# Tuning a minibinder against an HTH cro/C1-type domain-containing protein

Our target was a bacterial HTH cro/C1-type domain-containing protein.

Target sequence: MSTNKTYKSEVFEAVHETVVDMFDAGVIDKQTMRQFDRACLTPIHEFLPVEIKALRERENVSQPIFAYCLNVSKDLISQWERGLKKPAGTSLKLLSLIEKKGLNAIL

Starting minibinder: SSKLERVQAFGNVTREDINEVVSEVLSRILEILRQNLSKREAQEFLDRVFSKFFVRLERHGSPASKEDLARIFFEALEEAERELEAELQ

A model of the two together, with the target as the first chain:
């Protein structure tokens, strides 16, 4: 289950790109680069079944509608909410975006 | 080459001093910028700060110490911040 980097905002993305350029140029060290990684990137967390259900209910959508928005089967949403499977890959990134920015961010 | 290679030419400040000052400036920028700005707007502000820094540095000459470097950088940042605030009124 690899994760891709997600920035907290477009401002954090711009600053992080500047920090990366400075690291590549040798202006800042590895420790400083890590500090800005933490400041600018949203870590992707694993969603518990109850958290997935709460997120869907916060957005006021049914399991079939949530599945459609995420481009997955309704059965998979049900399995996530029952703890029979874990979100991974693209689904995990989309859930993280919905958590931070709401369902409209992925439409 | 990067715009930061010119900073490396200052014999009175160490690379660690530069790292610390740059880190502090970038952290302050994160505190100042409104999070609803576009990436382009944030990049333009960053470019403005560094441009003002290099103009001030050319007039000042080599910094005498880490504290002198920090002063030059934060004065550039404060000027850019005042301009941004005036533009948003």
């Amino acid at each position: 289950m690899s994760t891709n980097k997600t920035y907290k905002s477009e401002v954090f993305e711009a600053v992080h790109e500047t920090v990366v350029d400075m690291f590549d140029a040798g202006v800042i060290d590895k420790q400083t680069m890590r500090q800005f990684d933490r400041a600018c990137l949203t870590p992707i967390h694993e969603f518990l079944p109850v958290e997935i259900k709460a997120l869907r209910e916060r957005e006021n959508v049914s399991q079939p509608i949530f599945a459609y928005c995420l481009n997955v089967s309704k059965d998979l949403i049900s399995q996530w909410e029952r703890g029979l499977k874990k979100p991974a890959g693209t689904s995990l990134k989309l859930l993280s975006l919905i958590e931070k920015k709401g369902l409209n961010a992925i439409l | 080459s990067s715009k930061l290679e010119r900073v490396q030419a200052f014999g009175n400040v160490t690379r660690e001093d530069i790292n610390e000052v740059v880190s502090e400036v970038l952290s302050r920028i994160l505190e100042i910028l409104r999070q609803n700005l576009s990436k382009r707007e944030a990049q333009e502000f960053l470019d403005r700060v560094f441009s003002k820094f290099f103009v001030r540095l050319e007039r000042h000459g080599s910094p005498a110490s880490k504290e002198d470097l920090a002063r030059i950088f934060f004065e550039a940042l404060e000027e850019a911040e005042r301009e941004l605030e005036a533009e948003l009124q």

Every structure and outcome here came from computational prediction, and none from measurement.

## 1. S27F

We began in the binder's second helix with S27F, replacing a serine that only grazed target F36. In silico, this variant's affinity improved greatly over the starting design, and it became our baseline.

The new ring lay against target Q35, F36 and A39, although binder N19 lost a hydrogen bond to the target's D29 backbone. Phenylalanine probably covered a largely nonpolar patch beyond the reach of serine.

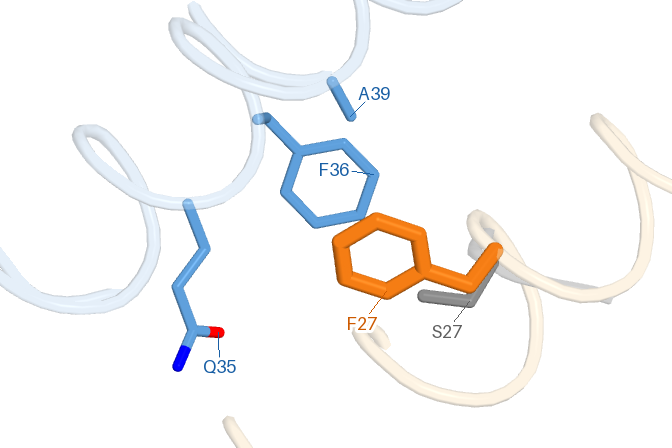
S27F beside target Q35, F36 and A39, with the old side chain gray, the new one orange and target residues blue. These views use one predicted model apiece and draw its polar contacts as dashes; the description keeps to bonds found in a majority of the models.

## 2. F27Y

Next, F27Y added a hydroxyl to the ring resting on target Q35, F36 and A39. It seemed from the prediction that this left affinity far lower, so we kept F27.

Tyrosine held on to target F36 alone, and the binder's own Q35 lost its contacts with target S9 and F12. Perhaps the site could not accommodate a hydroxyl, which needs both room and a hydrogen-bonding partner.

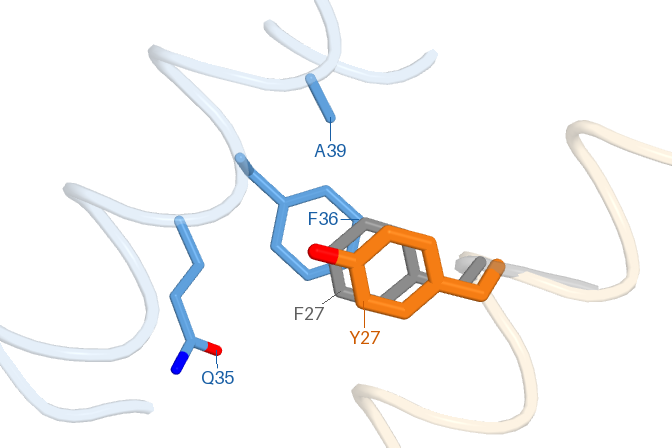
F27Y with target Q35, F36 and A39.

## 3. K3F

Over in the binder's first helix, K3F replaced a lysine with no lasting target contact. This one went down as a predicted improvement and joined S27F in the baseline.

F3 settled against target V27, plausibly extending the hydrophobic interface. Binder N19 regained its bond to the target's D29 backbone, while binder L4 and L26 left target M22, and binder F27 left target A39.

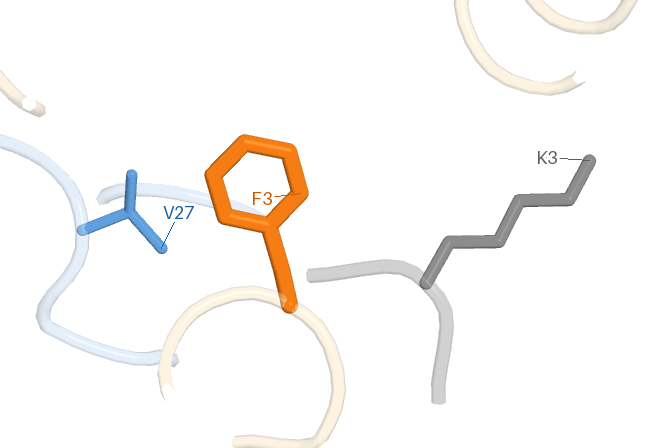
K3F near target V27, with the old binder laid onto the new pose.

## 4. L30I

What about changing only shape? L30I moved the branch point of a second-helix leucine nestled among target F12, V15 and F36. Predicted binding stayed level, and we kept leucine.

Isoleucine touched the same residues, suggesting that this hydrophobic patch accepted either shape.

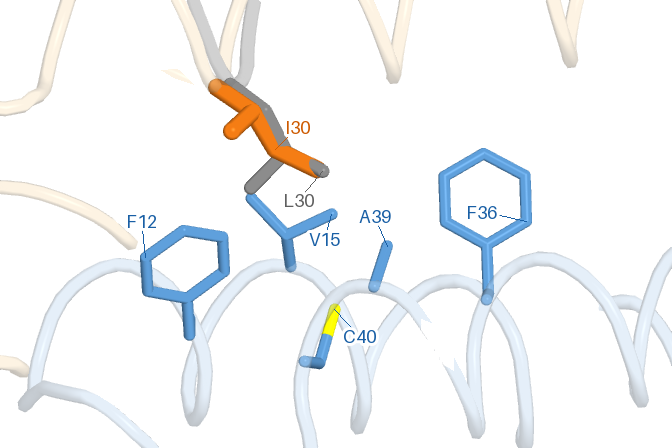
L30I among target F12, V15, F36, A39 and C40.

## 5. Q43R

In the binder's third helix, Q43R put a positive charge where glutamine had hydrogen-bonded to target E17. The variant's computed affinity was on par with the baseline, so Q43 stayed.

You might have expected a salt bridge, but arginine merely brushed target A14 and E17. Elsewhere, binder F50 reached target T18 and binder L4 left target V27, possibly an even trade.

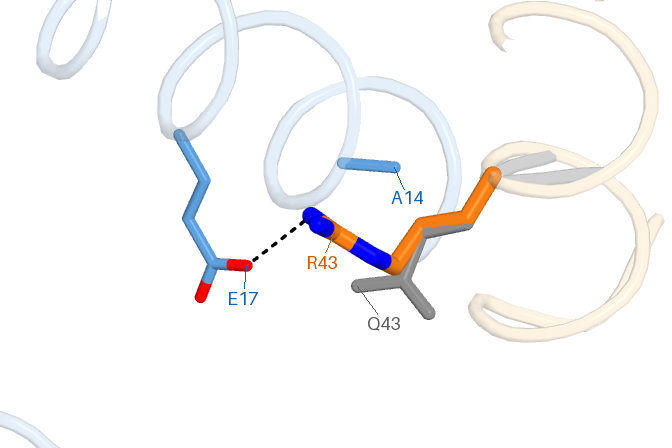
Q43R beside target A14 and E17.

## 6. L30M

With L30M, we returned to the leucine touching target F12, V15 and F36. This mutation appeared to leave modelled affinity where it was, and we did not carry it forward.

Methionine kept those partners and also reached target C40. Leucine, isoleucine and methionine presumably all covered the patch well enough.

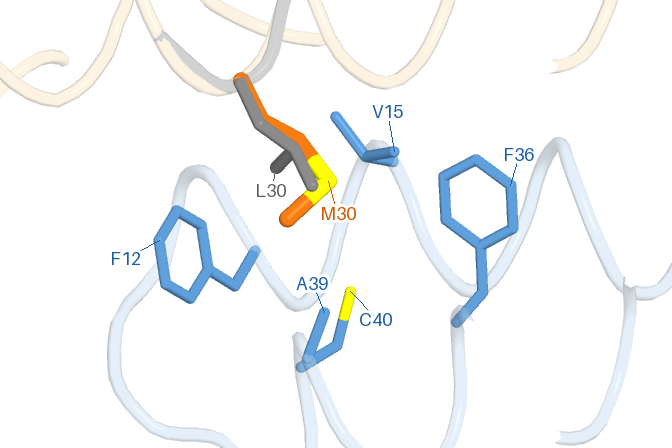
L30M among target F12, V15, F36, A39 and C40.

## 7. V22K

V22K put lysine in place of a second-helix valine that leaned on target M22. We logged a large predicted regression from the baseline and kept valine.

No reliable bound arrangement emerged, so I cannot give you new contacts. The likely problem was the cost of pulling a long, charged side chain out of water and against a nonpolar surface.

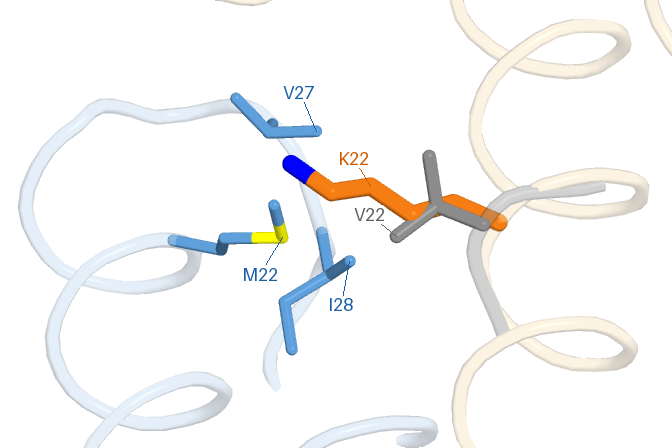
V22K near target M22, V27 and I28, with the variant laid onto the earlier design's pose.

## 8. I29A

Further along that helix, I29A trimmed an isoleucine that only skimmed target V15. Computed binding held steady, and the baseline stood.

Alanine made no persistent target contact. Binder L26 gained target T18 and binder Q35 recovered target S9 and F12, while binder V22 lost target M22. The isoleucine had apparently contributed little.

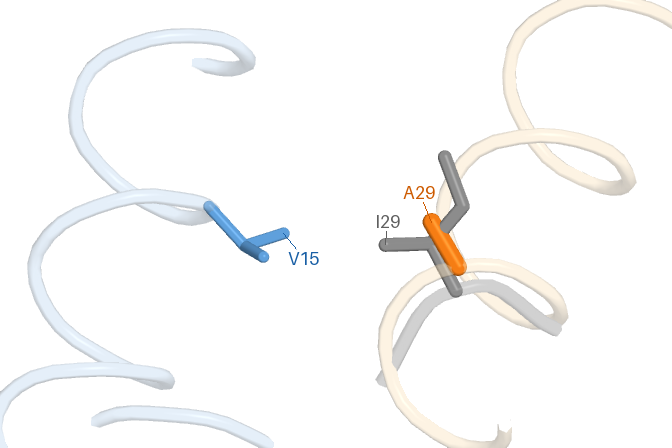
I29A next to target V15.

## 9. E44R

E44R reversed the charge of a third-helix residue with no stable partner on the target. In silico, affinity matched the baseline, so E44 remained.

Arginine found no partner either, which probably explained the indifference, though binder F50 picked up target T18.

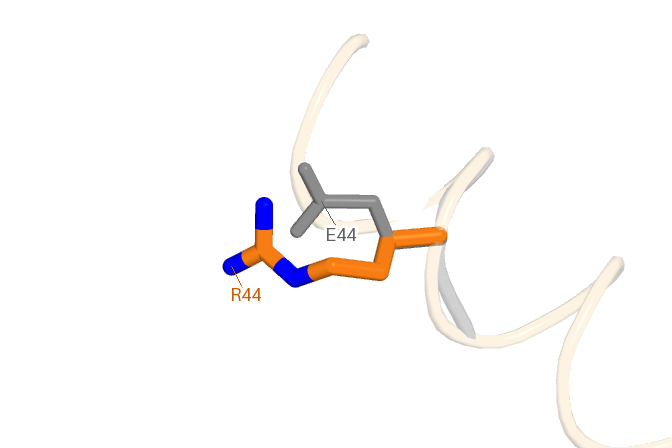
E44R, with no target residue close enough to be drawn.

## 10. L37F

In the loop between the binder's second and third helices, L37F enlarged a leucine in glancing contact with target E10 and V11. Predicted affinity seemed to stay where it was, and we kept leucine.

The ring touched the same residues just as lightly, so presumably little of its added surface was buried.

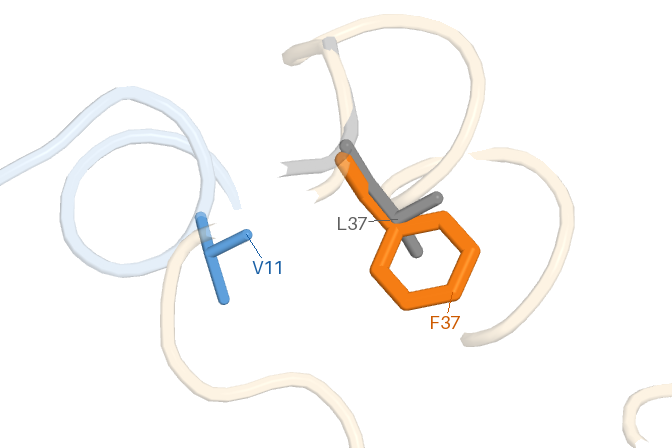
L37F near target V11.

## 11. A42M

A42M lengthened a small third-helix side chain that sat against target V11. The computed verdict was no change from the baseline, which kept its alanine.

Methionine touched target V11 and A14, and binder F50 met target T18. There appeared to be room here, but notice that additional contacts did not guarantee a better design.

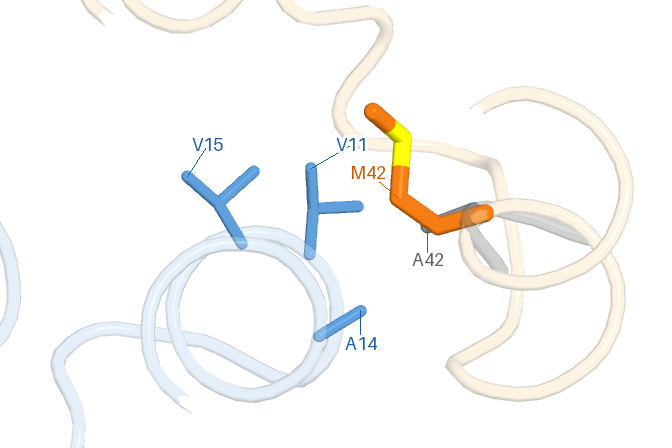
A42M with target V11, A14 and V15.

## 12. R15V

Back in the second helix, R15V removed an arginine that hydrogen-bonded to the backbone of target G26. Given this mutation, modelled binding stayed level, and we retained R15.

Valine only brushed target G26 and V27, and binder N19 lost its bond to the target's D29 backbone. Neither backbone bond seemed essential, perhaps because water could take their place.

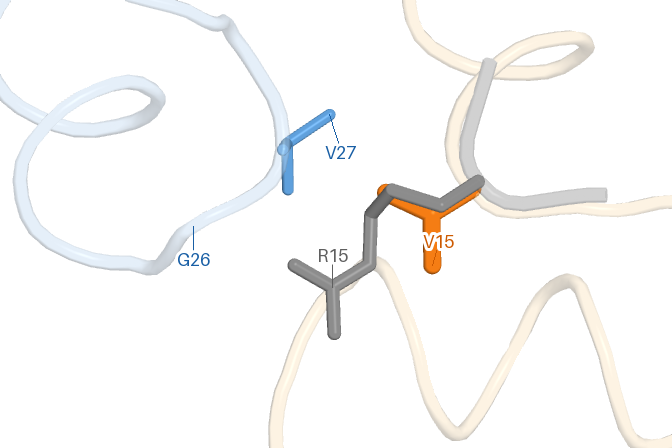
R15V beside target G26 and V27.

## 13. I29T

I29T put a polar side chain where isoleucine lightly touched target V15. The variant's predicted affinity was comparable to the baseline, so I29 stayed.

Threonine grazed the same residue. Binder L26 and F50 gained target T18, while binder L4 lost target V27 and binder L46 lost target A14. As with alanine, this suggested a position peripheral to the interface.

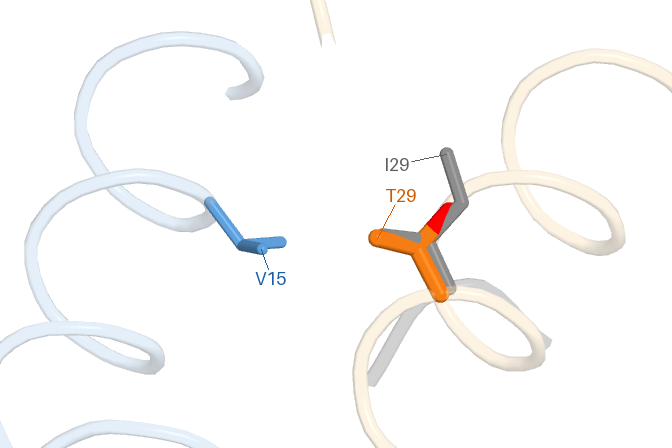
I29T next to target V15.

## 14. L33Y

L33Y placed tyrosine in the binder loop, where leucine rested on target V11. This appeared to leave computed affinity unchanged, and the baseline stayed as it was.

Tyrosine still covered target V11, which may have been all this position needed to do. Elsewhere, binder R15 gained packing and a backbone hydrogen bond at target V27, binder L4 lost that residue, and binder L26 reached target V15.

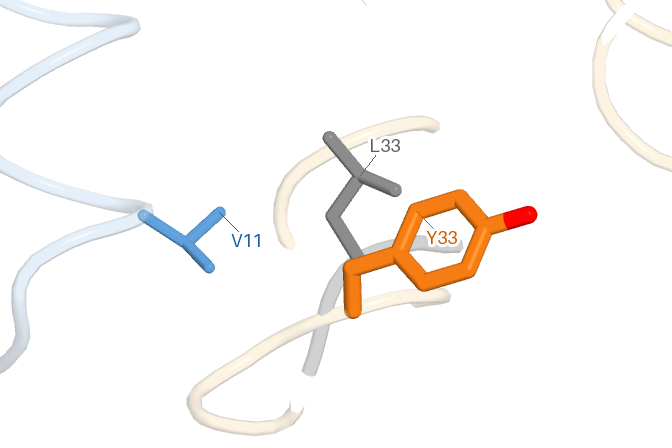
L33Y near target V11.

## 15. F3Y

F3Y added a hydroxyl to the first-helix phenylalanine lying against target V27. We counted this one as a predicted regression and kept F3.

Like the original lysine, tyrosine made no lasting target contact. A reasonable reading is that target V27 favored a wholly nonpolar partner here.

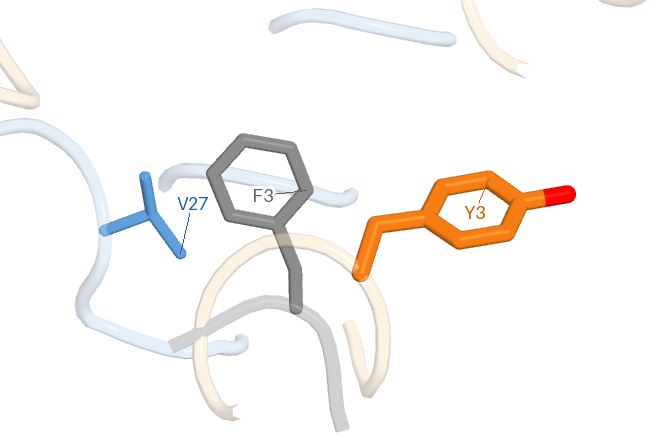
F3Y beside target V27.

## 16. N19Q

N19Q lengthened a second-helix amide by a single methylene. The asparagine had lain against target I28 and hydrogen-bonded to the target's D29 backbone and its D29 and T32 side chains. Predicted binding dropped sharply, so N19 stayed.

Glutamine bonded instead to the backbone of target G26 and touched target V27 and I28. Binder L30 also lost target F36, while binder L46 gained target T18. The longer amide probably no longer fitted the polar site at target D29 and T32, since hydrogen bonds depend closely on distance and angle.

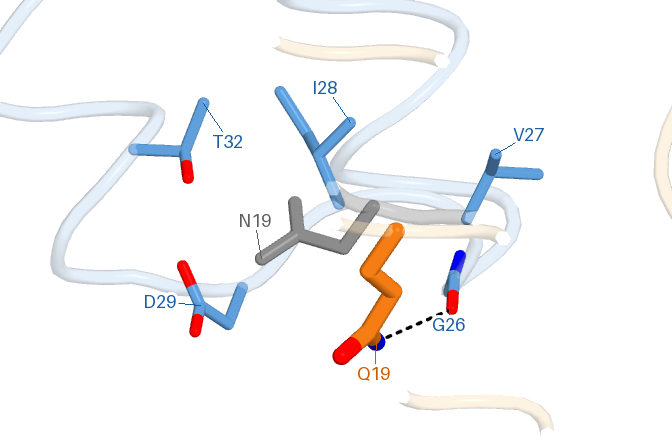
N19Q among target G26, V27, I28, D29 and T32.

## 17. L33F

L33F tried phenylalanine in place of the loop leucine on target V11. In silico, affinity was on par with the baseline, and L33 remained.

The ring kept that contact, binder R15 met target V27, and the backbone of binder R34 bonded to target S9. Leucine, tyrosine and phenylalanine apparently covered target V11 about equally well.

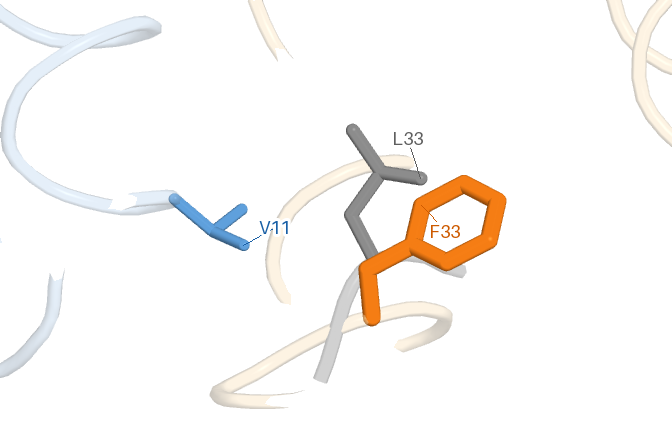
L33F near target V11.

## 18. L46M

L46M swapped a third-helix leucine, seated on target A14 and V15, for a more flexible side chain. It seemed to leave predicted affinity where it was, so we kept leucine.

Methionine preserved both contacts and added target T18, probably doing much the same hydrophobic job.

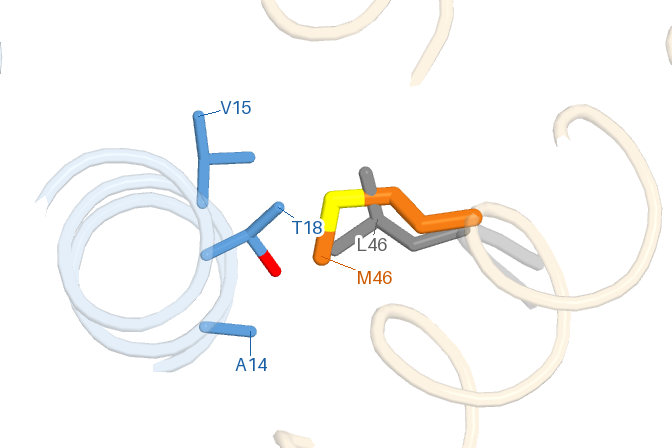
L46M with target A14, V15 and T18.

## The best design and what the target favored

The best design carried K3F and S27F and was predicted to bind far better than the start, with a confidently modelled interface.

Final sequence: SSFLERVQAFGNVTREDINEVVSEVLFRILEILRQNLSKREAQEFLDRVFSKFFVRLERHGSPASKEDLARIFFEALEEAERELEAELQ

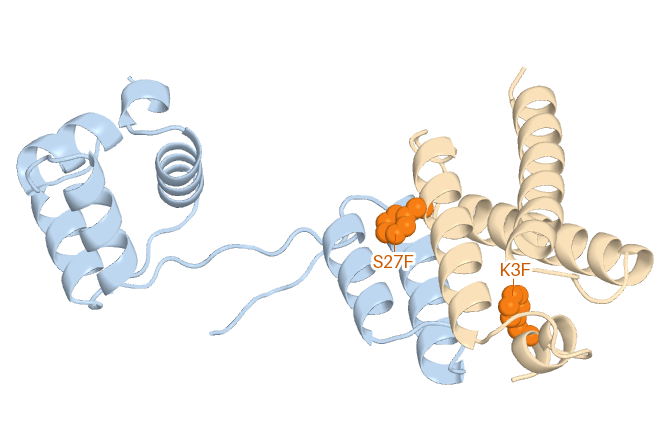
The whole final complex, with the target pale blue, the binder pale orange and the K3F and S27F side chains as orange spheres.

So what should you take away? The predictions favored phenylalanine at binder position 27, against target Q35 and F36, and at binder position 3, against target V27. They also favored nonpolar valine at binder position 22, on target M22, and the short amide of binder N19, bonded to target D29 and T32.

Other hydrophobic contacts were more forgiving. Binder position 30 accepted leucine, isoleucine or methionine against target F12, V15 and F36. Binder position 33 took leucine or an aromatic ring on target V11, and positions 42 and 46 tolerated methionine. Binder L26 on target F36, binder F50 on target M22, and the salt bridges from binder K39 to target E13 and E17 were also part of the modelled interface, but those positions were never varied.

The mutations tried at binder positions 15, 29, 37, 43 and 44 made little difference. What the predictions argued against was tyrosine at binder position 3 or especially 27, lysine at 22, and a longer amide at 19.